# Shaping a minibinder against a Bacillus DUF4046 protein

The target is a DUF4046 domain-containing protein from Bacillus, and the sequence used here may be just one domain of it.

Target sequence: MQIEAITIEEIYQEILDGKRNRFPRNTWNSDENNDMAKRVTRYLVTNILKWNEGEIKLHWGNALIVKYRLHGLLKLKYENSPYAMINDVYPNRFKEWEFKMTPLNFWTKEKALQVLRWIIEEKEKLNQEQLKNIYEKKWLTQLGLRGAVQLYWNDSPYAMINDLYPNQFKEWEFTKTPNNFWTKEKALDALRWTIEEKEKLTDNQLLQKYTMNWLKSHRLWTPLIRYWNGSTYAMINDLYPNKYEKHSFRV

The binder is a 69-residue helical miniprotein.

Starting sequence: SLEVLKEVIEEARAKGREQLLIWDVWLAGEVLINYLPEEEVDEFEREAEESDNSLAVLVEYYEKAKAAQ

Predicted structure:
């Protein structure tokens, strides 16, 4: 190729393949007659989706356009109207009311959970420990699920996974807990749960096992430092006030 | 035009939303590329995707883009 051979369709495919972050500078600003906009839209419908007119009427809408990385085009060139966008490619082929109105988003809550379940159980076949080590916002973004988390779970990965597997995990069990997760109250809840539910320690076992290393092994190091200045006694005394003497614990 | 970004910012503020939806971050990148070097737009997207307050990130870059006009 000489220096000017890449087509807008090739650029778009690179975006879909993850090889390019966005359309080049001035792509849409310079597109006076929507020539590039129409080419990209046609490429999506005919080359990628391979839809006939019936399929277009059934499935064309905001959610699909967002899924295929054309939200910017829709907003910038068509004032967020999927009808205007497709009508530009197929003038006078459709009445606006013929389109099955999809919800504003491709994702429903239920569909997002189905996709996540399939990825975990069928595609990747993750056990609980593997899941706890990988599950985070970045991973969900890579899977294309981040938008759904934002829409239905207030951008909380934990809220999503708890909906999928109710009450099977505590938020603090995930290795990639956000920096702003901890509060003093959550740390005490996590400590109580670890003692009373996870390990089910007796008083004597607690006195023997409760150490800085034990707290670290249960991912409680950060809140110990943050809220109790590294004092293991101050932390346990906040949970069980005046129940144990400081010198009753091992080091 | 930058008016698109102004509308995104105003809508987010009206709804009390500090965290932009990911496709609004991508939309913002497609607008910002017309005003800022690509390296800065890449940085915008990275910062916005990692931030708990991606609205504040967008406002910062929006103002930079306005100043570059």

The site on the target is rich in positive charge. One stretch, mostly loop, runs from Asn21 to Asn29 and includes Arg22 and Arg25. Another, mostly helical, runs from Val66 to Leu76 and mixes hydrophobic side chains with Lys67, Arg69 and Lys75. The starting design also reaches target residues much later in the chain, such as Gln150.

All structures and binding outcomes here are computed predictions, not measurements. Each mutant is built on, and compared with, the best design so far, called the baseline. Substitutions always refer to the binder.

1. The first mutant is p.Asn34Asp, in helix 2. Binder Asn34 hydrogen-bonds through its backbone to target Arg25, and also bonds to the backbone of target Asn26. With this substitution, the predicted complex stays about as strong as before. Asp34 keeps both bonds and adds one to target Asn29. Aspartate is nearly the same shape as asparagine, which probably explains the easy fit, but the extra bond brings no clear gain and the baseline stays.

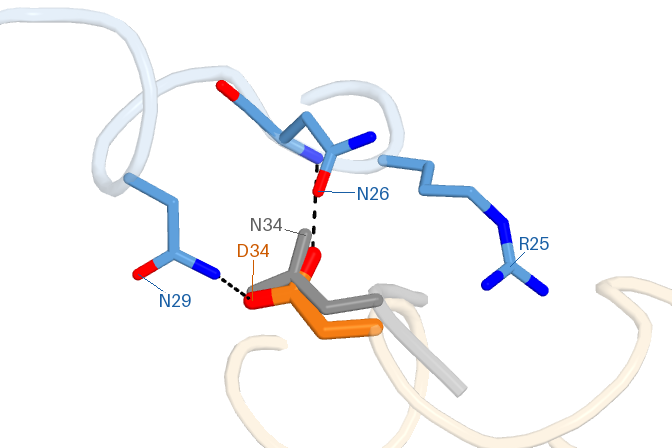
Close-up of p.Asn34Asp with target Arg25, Asn26 and Asn29, showing the old side chain in gray, the new one in orange and target residues in blue. Only one of the repeated predictions is pictured each time, with dashes for its possible hydrogen bonds; a bond that most other predictions lack is treated as absent in the text.

2. Next comes p.Val4Glu/p.Ile22Glu/p.Trp26Phe. Binder Val4 rests against target Leu76, the backbone of Ile22 bonds to target Gln150, and Trp26 lies against target Arg69. With these in place, the binder is predicted to bind worse, and they are dropped. The mutant cannot be placed reliably on the target. Swapping two hydrophobic residues for charged ones may cost packing, though no single substitution can be blamed.

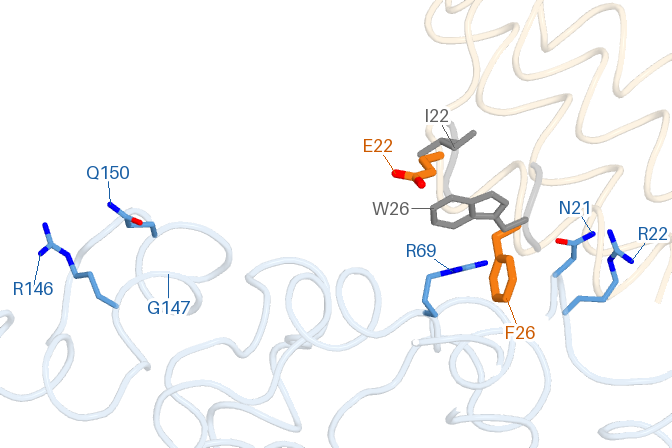
Close-up of p.Trp26Phe and p.Ile22Glu, with target residues including Arg22, Arg69 and Gln150.

3. In p.Trp23His/p.Val41Tyr/p.Asp42Leu, both helix 2 and helix 3 change. Binder Trp23 touches target Val66, His71 and Gly147. Val41 leans on target Arg22, while Asp42 forms a salt bridge with that arginine and a hydrogen bond with target Asn21. The thing to know about this trio is that it weakens the modelled interaction, so it is not kept. Its contacts are uncertain, but leucine's side chain can make neither of the polar bonds of Asp42, a plausible part of the loss.

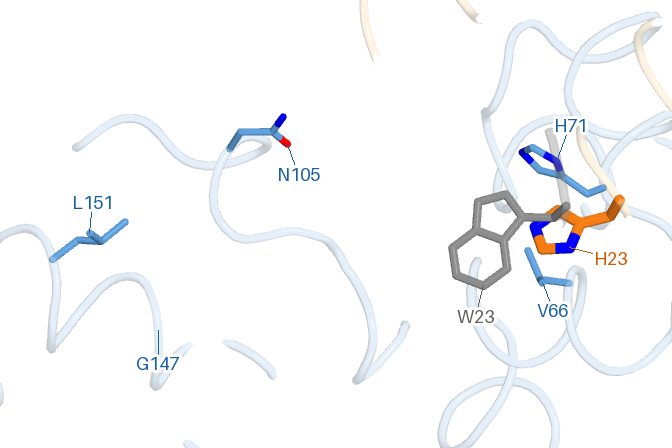
Close-up of p.Trp23His, with target residues including Val66, His71 and Gly147.

4. The mutant p.Glu30Trp/p.Asp42Tyr/p.Glu45Trp trades three acids for aromatics. Binder Glu30 hydrogen-bonds to target Trp28, Asp42 holds target Asn21 and Arg22, and Glu45 makes a second salt bridge to that arginine. Were the binder to take these on, the expected result would be weaker binding, so the baseline stands. No dependable arrangement emerges. Removing both salt bridges while adding so much bulk probably suits this basic surface poorly.

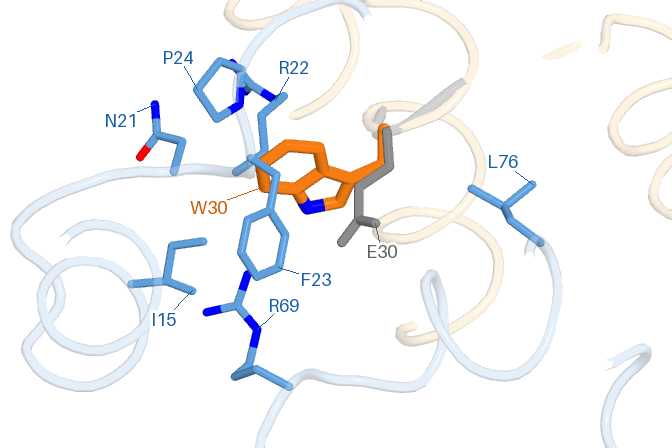
The p.Glu30Trp substitution overlaid on the baseline pose, with target residues including Arg22, Phe23, Pro24 and Leu76.

5. The single substitution p.Glu45Gln neutralizes binder Glu45, one of the two helix 3 acids paired with target Arg22. As a result, predicted affinity increases, and this mutant becomes the baseline. Gln45 hydrogen-bonds to Arg22 and also nestles against target Asn21. With binder Asp42 already offering the arginine a countercharge, a neutral amide may preserve a useful bond while easing repulsion between neighboring acids.

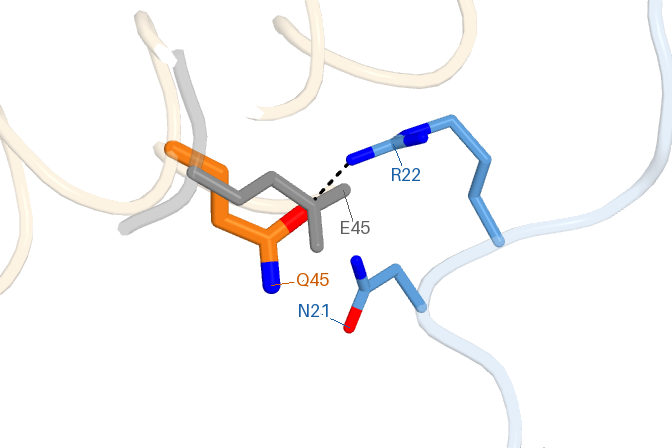
Close-up of p.Glu45Gln with target Asn21 and Arg22.

6. With p.Asn34Ile, a branched hydrophobic residue replaces the binder asparagine that bonds to target Arg25 and Asn26. This substitution strongly disfavors predicted binding and is discarded. The binder no longer has a trustworthy position on the target. Since aspartate is tolerated here, the likely need is for a small polar side chain that can hydrogen-bond to the target loop, which isoleucine's cannot.

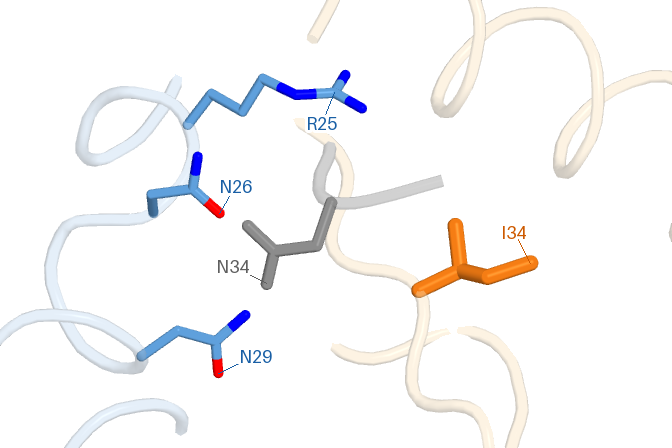
The p.Asn34Ile substitution overlaid on the baseline pose, with target Arg25, Asn26 and Asn29.

7. The mutant p.Leu27Gln/p.Glu30Ile/p.Asn34Lys reworks one face of helix 2. Binder Leu27 sits against target His71, Lys75 and Leu76, Glu30 bonds to target Trp28, and Asn34 holds target Arg25 and Asn26. Owing to these substitutions, the modelled complex weakens sharply, and none is kept. The new contacts cannot be read with confidence. Lost hydrophobic packing, a lost acid and a positive charge beside target Arg25 could each contribute.

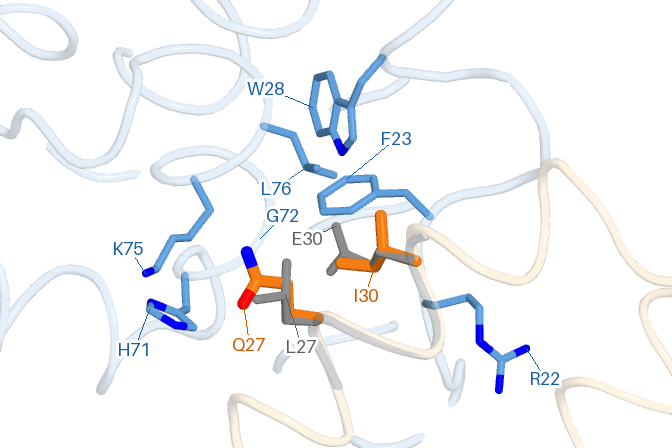
The p.Leu27Gln and p.Glu30Ile substitutions overlaid on the baseline pose, with target residues including Trp28, His71, Lys75 and Leu76.

8. Helix 2 changes again in p.Trp23Tyr/p.Trp26Phe/p.Asn34Asp. Binder Trp23 touches target Val66 and His71, Trp26 meets target Arg69, and Asn34 bonds to target Arg25 and Asn26. With all three in place, the binder is predicted to bind better, making this the new baseline. Tyr23 keeps Val66 but loses His71, Phe26 stays on Arg69, and Asp34 again adds a bond to target Asn29. Elsewhere, binder Leu27 loses touch with target Leu76. Because p.Asn34Asp alone is neutral in the starting design, the smaller rings may be what helps, but the substitutions could also act together.

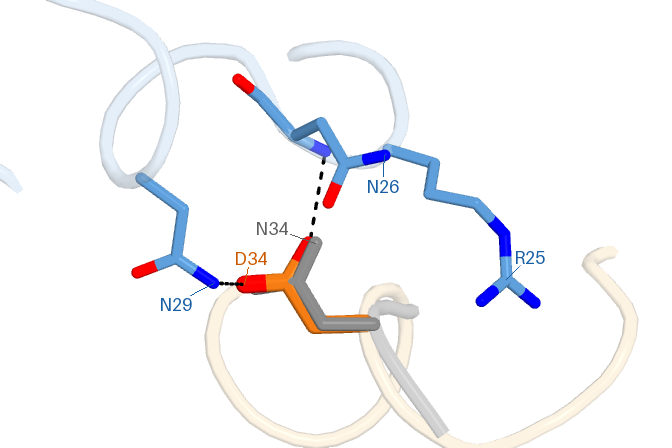
Close-up of p.Asn34Asp with target Arg25, Asn26 and Asn29.

9. The substitution p.Asp52Gly falls in a binder loop. Asp52 bonds to target Asn180 in the starting design, but has no lasting contact in the current baseline. The thing to know about this change is that it leaves the predicted interaction about the same, so the baseline stays. Gly52 makes no consistent contact either, which suggests that the interface does not depend on this side chain.

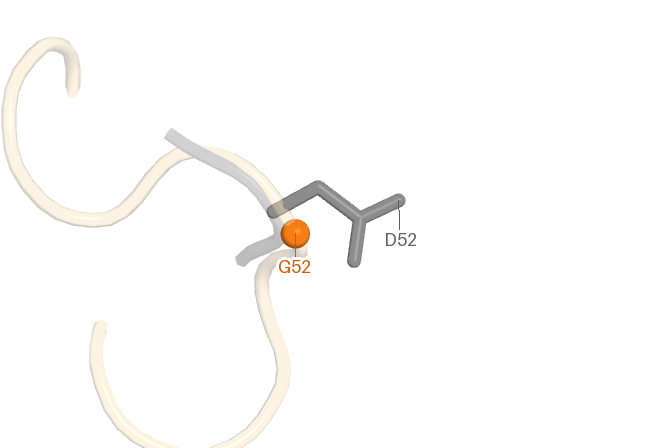
Close-up of p.Asp52Gly, with no target residue near enough to draw.

10. In p.Leu27Tyr/p.Val31Ile/p.Asp42Glu, three side chains grow. Binder Leu27 lies against target His71 and Lys75, Val31 touches target Leu76, and Asp42 bonds to target Asn21 and Arg22. Were the binder to adopt these, the result would be a large loss of predicted binding, so they are left behind. No reliable placement is found. The charge is unchanged, which points toward a problem of size or geometry at one or more of these positions.

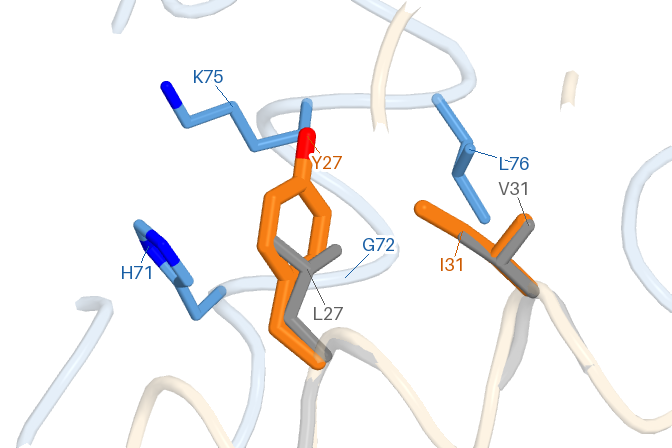
The p.Leu27Tyr and p.Val31Ile substitutions overlaid on the baseline pose, with target His71, Gly72, Lys75 and Leu76.

11. The mutant p.Glu7Asp/p.Glu18Lys/p.Asp52Gly alters one binder residue in helix 1 and two in loops, none in regular contact with the target. As a result of these substitutions, computed affinity increases, and all three join the baseline. The new residues make no lasting contacts either, although binder Glu30 now presses against target Gly72. The contacts do not readily explain the gain. An indirect effect on the binder's shape or charge is possible, and p.Asp52Gly alone makes little difference.

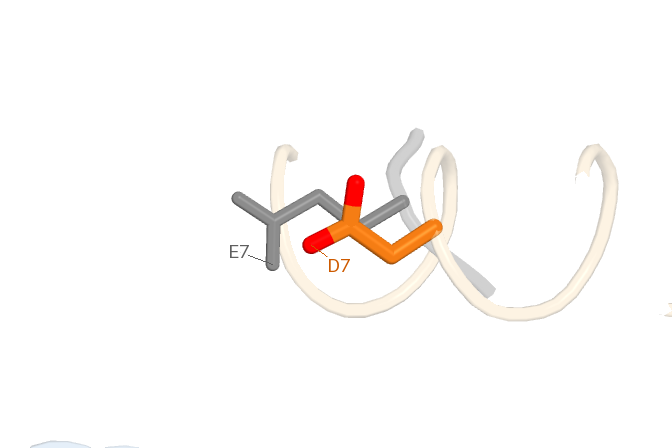
Close-up of p.Glu7Asp, with no target residue near enough to draw.

12. With p.Asp42Gln, an amide replaces the helix 3 acid that hydrogen-bonds to target Asn21 and pairs with target Arg22. This substitution within the binding region strongly disfavors predicted binding and is not carried forward. The mutant has no well-defined position on the target. Glutamine is longer and uncharged, and with binder position 45 already neutral, it removes the binder's remaining salt bridge to Arg22. That is the likely cost.

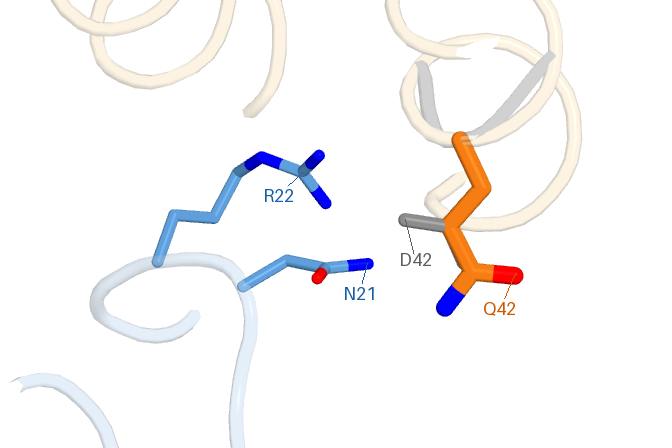
The p.Asp42Gln substitution overlaid on the baseline pose, with target Asn21 and Arg22.

13. Next is p.Val4Trp/p.Tyr35Trp/p.Leu36Glu. Binder Val4 now rests on target Lys75, Tyr35 only grazes target Arg25, and the backbone of Leu36 bonds to that arginine. Owing to these substitutions, the predicted complex weakens greatly, and the baseline stands. The mutant's contacts are unresolved. Glutamate could in principle keep a backbone bond, so the trouble may be the bulk of the tryptophans or disturbed packing within the binder.

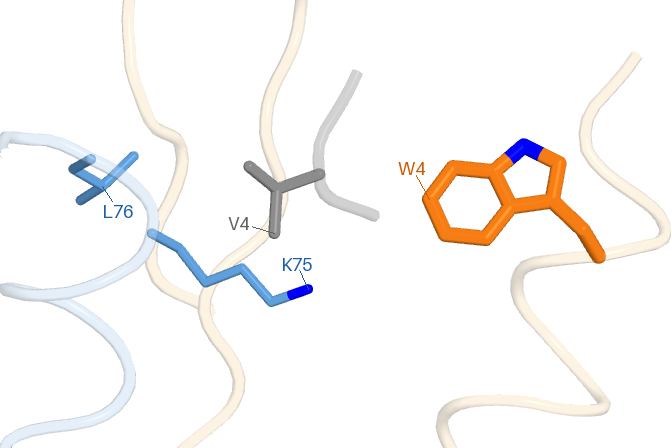
The p.Val4Trp substitution overlaid on the baseline pose, with target Lys75 and Leu76.

14. The mutant p.Gly29Arg/p.Val41Tyr/p.Asp42Ser changes three residues around target Arg22. Binder Gly29 just brushes it, Val41 leans on it, and Asp42 pairs with it while bonding to target Asn21. With these in place, the binder is expected to bind far worse, and they are dropped. No convincing complex is modelled. Plausibly, Arg22 loses its countercharge while being crowded by a tyrosine and repelled by another arginine, though these effects cannot be separated.

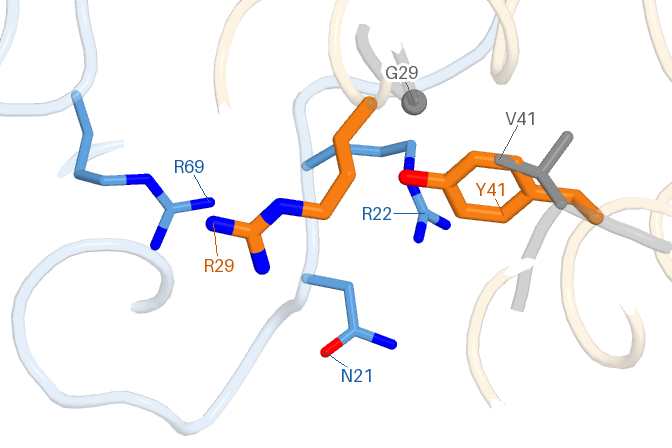
The p.Gly29Arg and p.Val41Tyr substitutions overlaid on the baseline pose, with target Asn21, Arg22 and Arg69.

15. Here p.Asp42Leu appears alone, replacing the binder acid that bonds to target Asn21 and Arg22. The thing to know about it is that it greatly weakens the predicted interaction, so it is not kept. The binder's placement is again uncertain. Leucine branches much as aspartate does but has no charge or hydrogen-bonding group, which suggests that shape alone is not enough here.

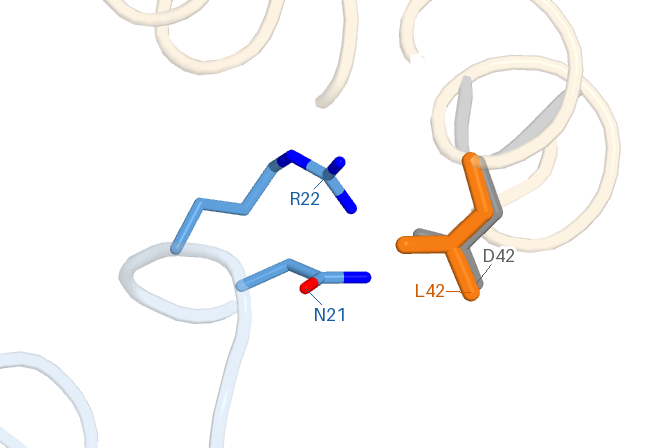
The p.Asp42Leu substitution overlaid on the baseline pose, with target Asn21 and Arg22.

The best design overall is mutant 11, which is predicted to bind far better than the start. In full, it carries p.Glu7Asp/p.Glu18Lys/p.Trp23Tyr/p.Trp26Phe/p.Asn34Asp/p.Glu45Gln/p.Asp52Gly.

Final sequence: SLEVLKDVIEEARAKGRKQLLIYDVFLAGEVLIDYLPEEEVDEFQREAEESGNSLAVLVEYYEKAKAAQ

Its interface is modelled with confidence and centers on the two basic stretches of the target. The starting contacts with target Gly147, Gln150, Asp155 and Asn180 are gone.

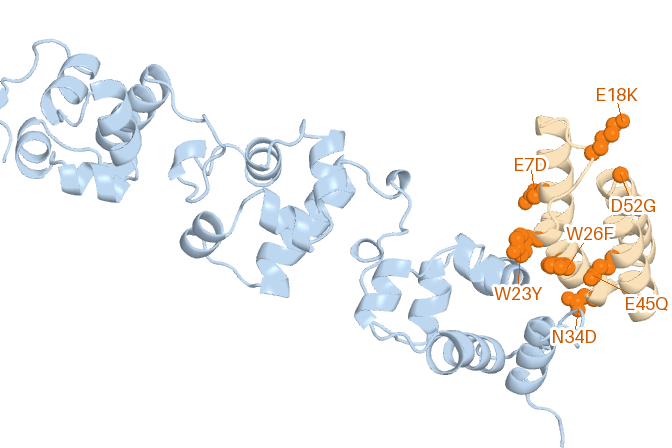
The whole final complex, with the target in pale blue, the binder in pale orange and side chains that differ from the start as orange spheres.

What the predictions favor most clearly is a close polar match to the target's arginine-bearing loop. Binder position 42 wants aspartate, to engage target Asn21 and Arg22. With that acid present, neutral glutamine does better than glutamate at position 45. Position 34 wants a small polar residue, asparagine or aspartate, beside target Arg25 and Asn26. Binder Ile33 and Val41 supply packing against the arginines, and the backbone of Leu36 adds a bond to Arg25.

Along the other stretch, the favored design sets binder Tyr23 against target Val66 and Lys67, Phe26 against target Arg69, and Leu27 against target His71 and Lys75. Binder Val4 also touches Lys75, and Glu30 bonds to the backbone of target Gly72. Medium-sized rings and modest aliphatic side chains seem to suit this surface, though these positions change only in combinations, so the evidence is looser.

The predictions argue against replacing binder Asp42 or putting a hydrophobic residue such as isoleucine at position 34. More tentatively, they disfavor extra bulk at positions 4, 27, 30 and 41, and new positive charge next to target Arg22 or Arg25.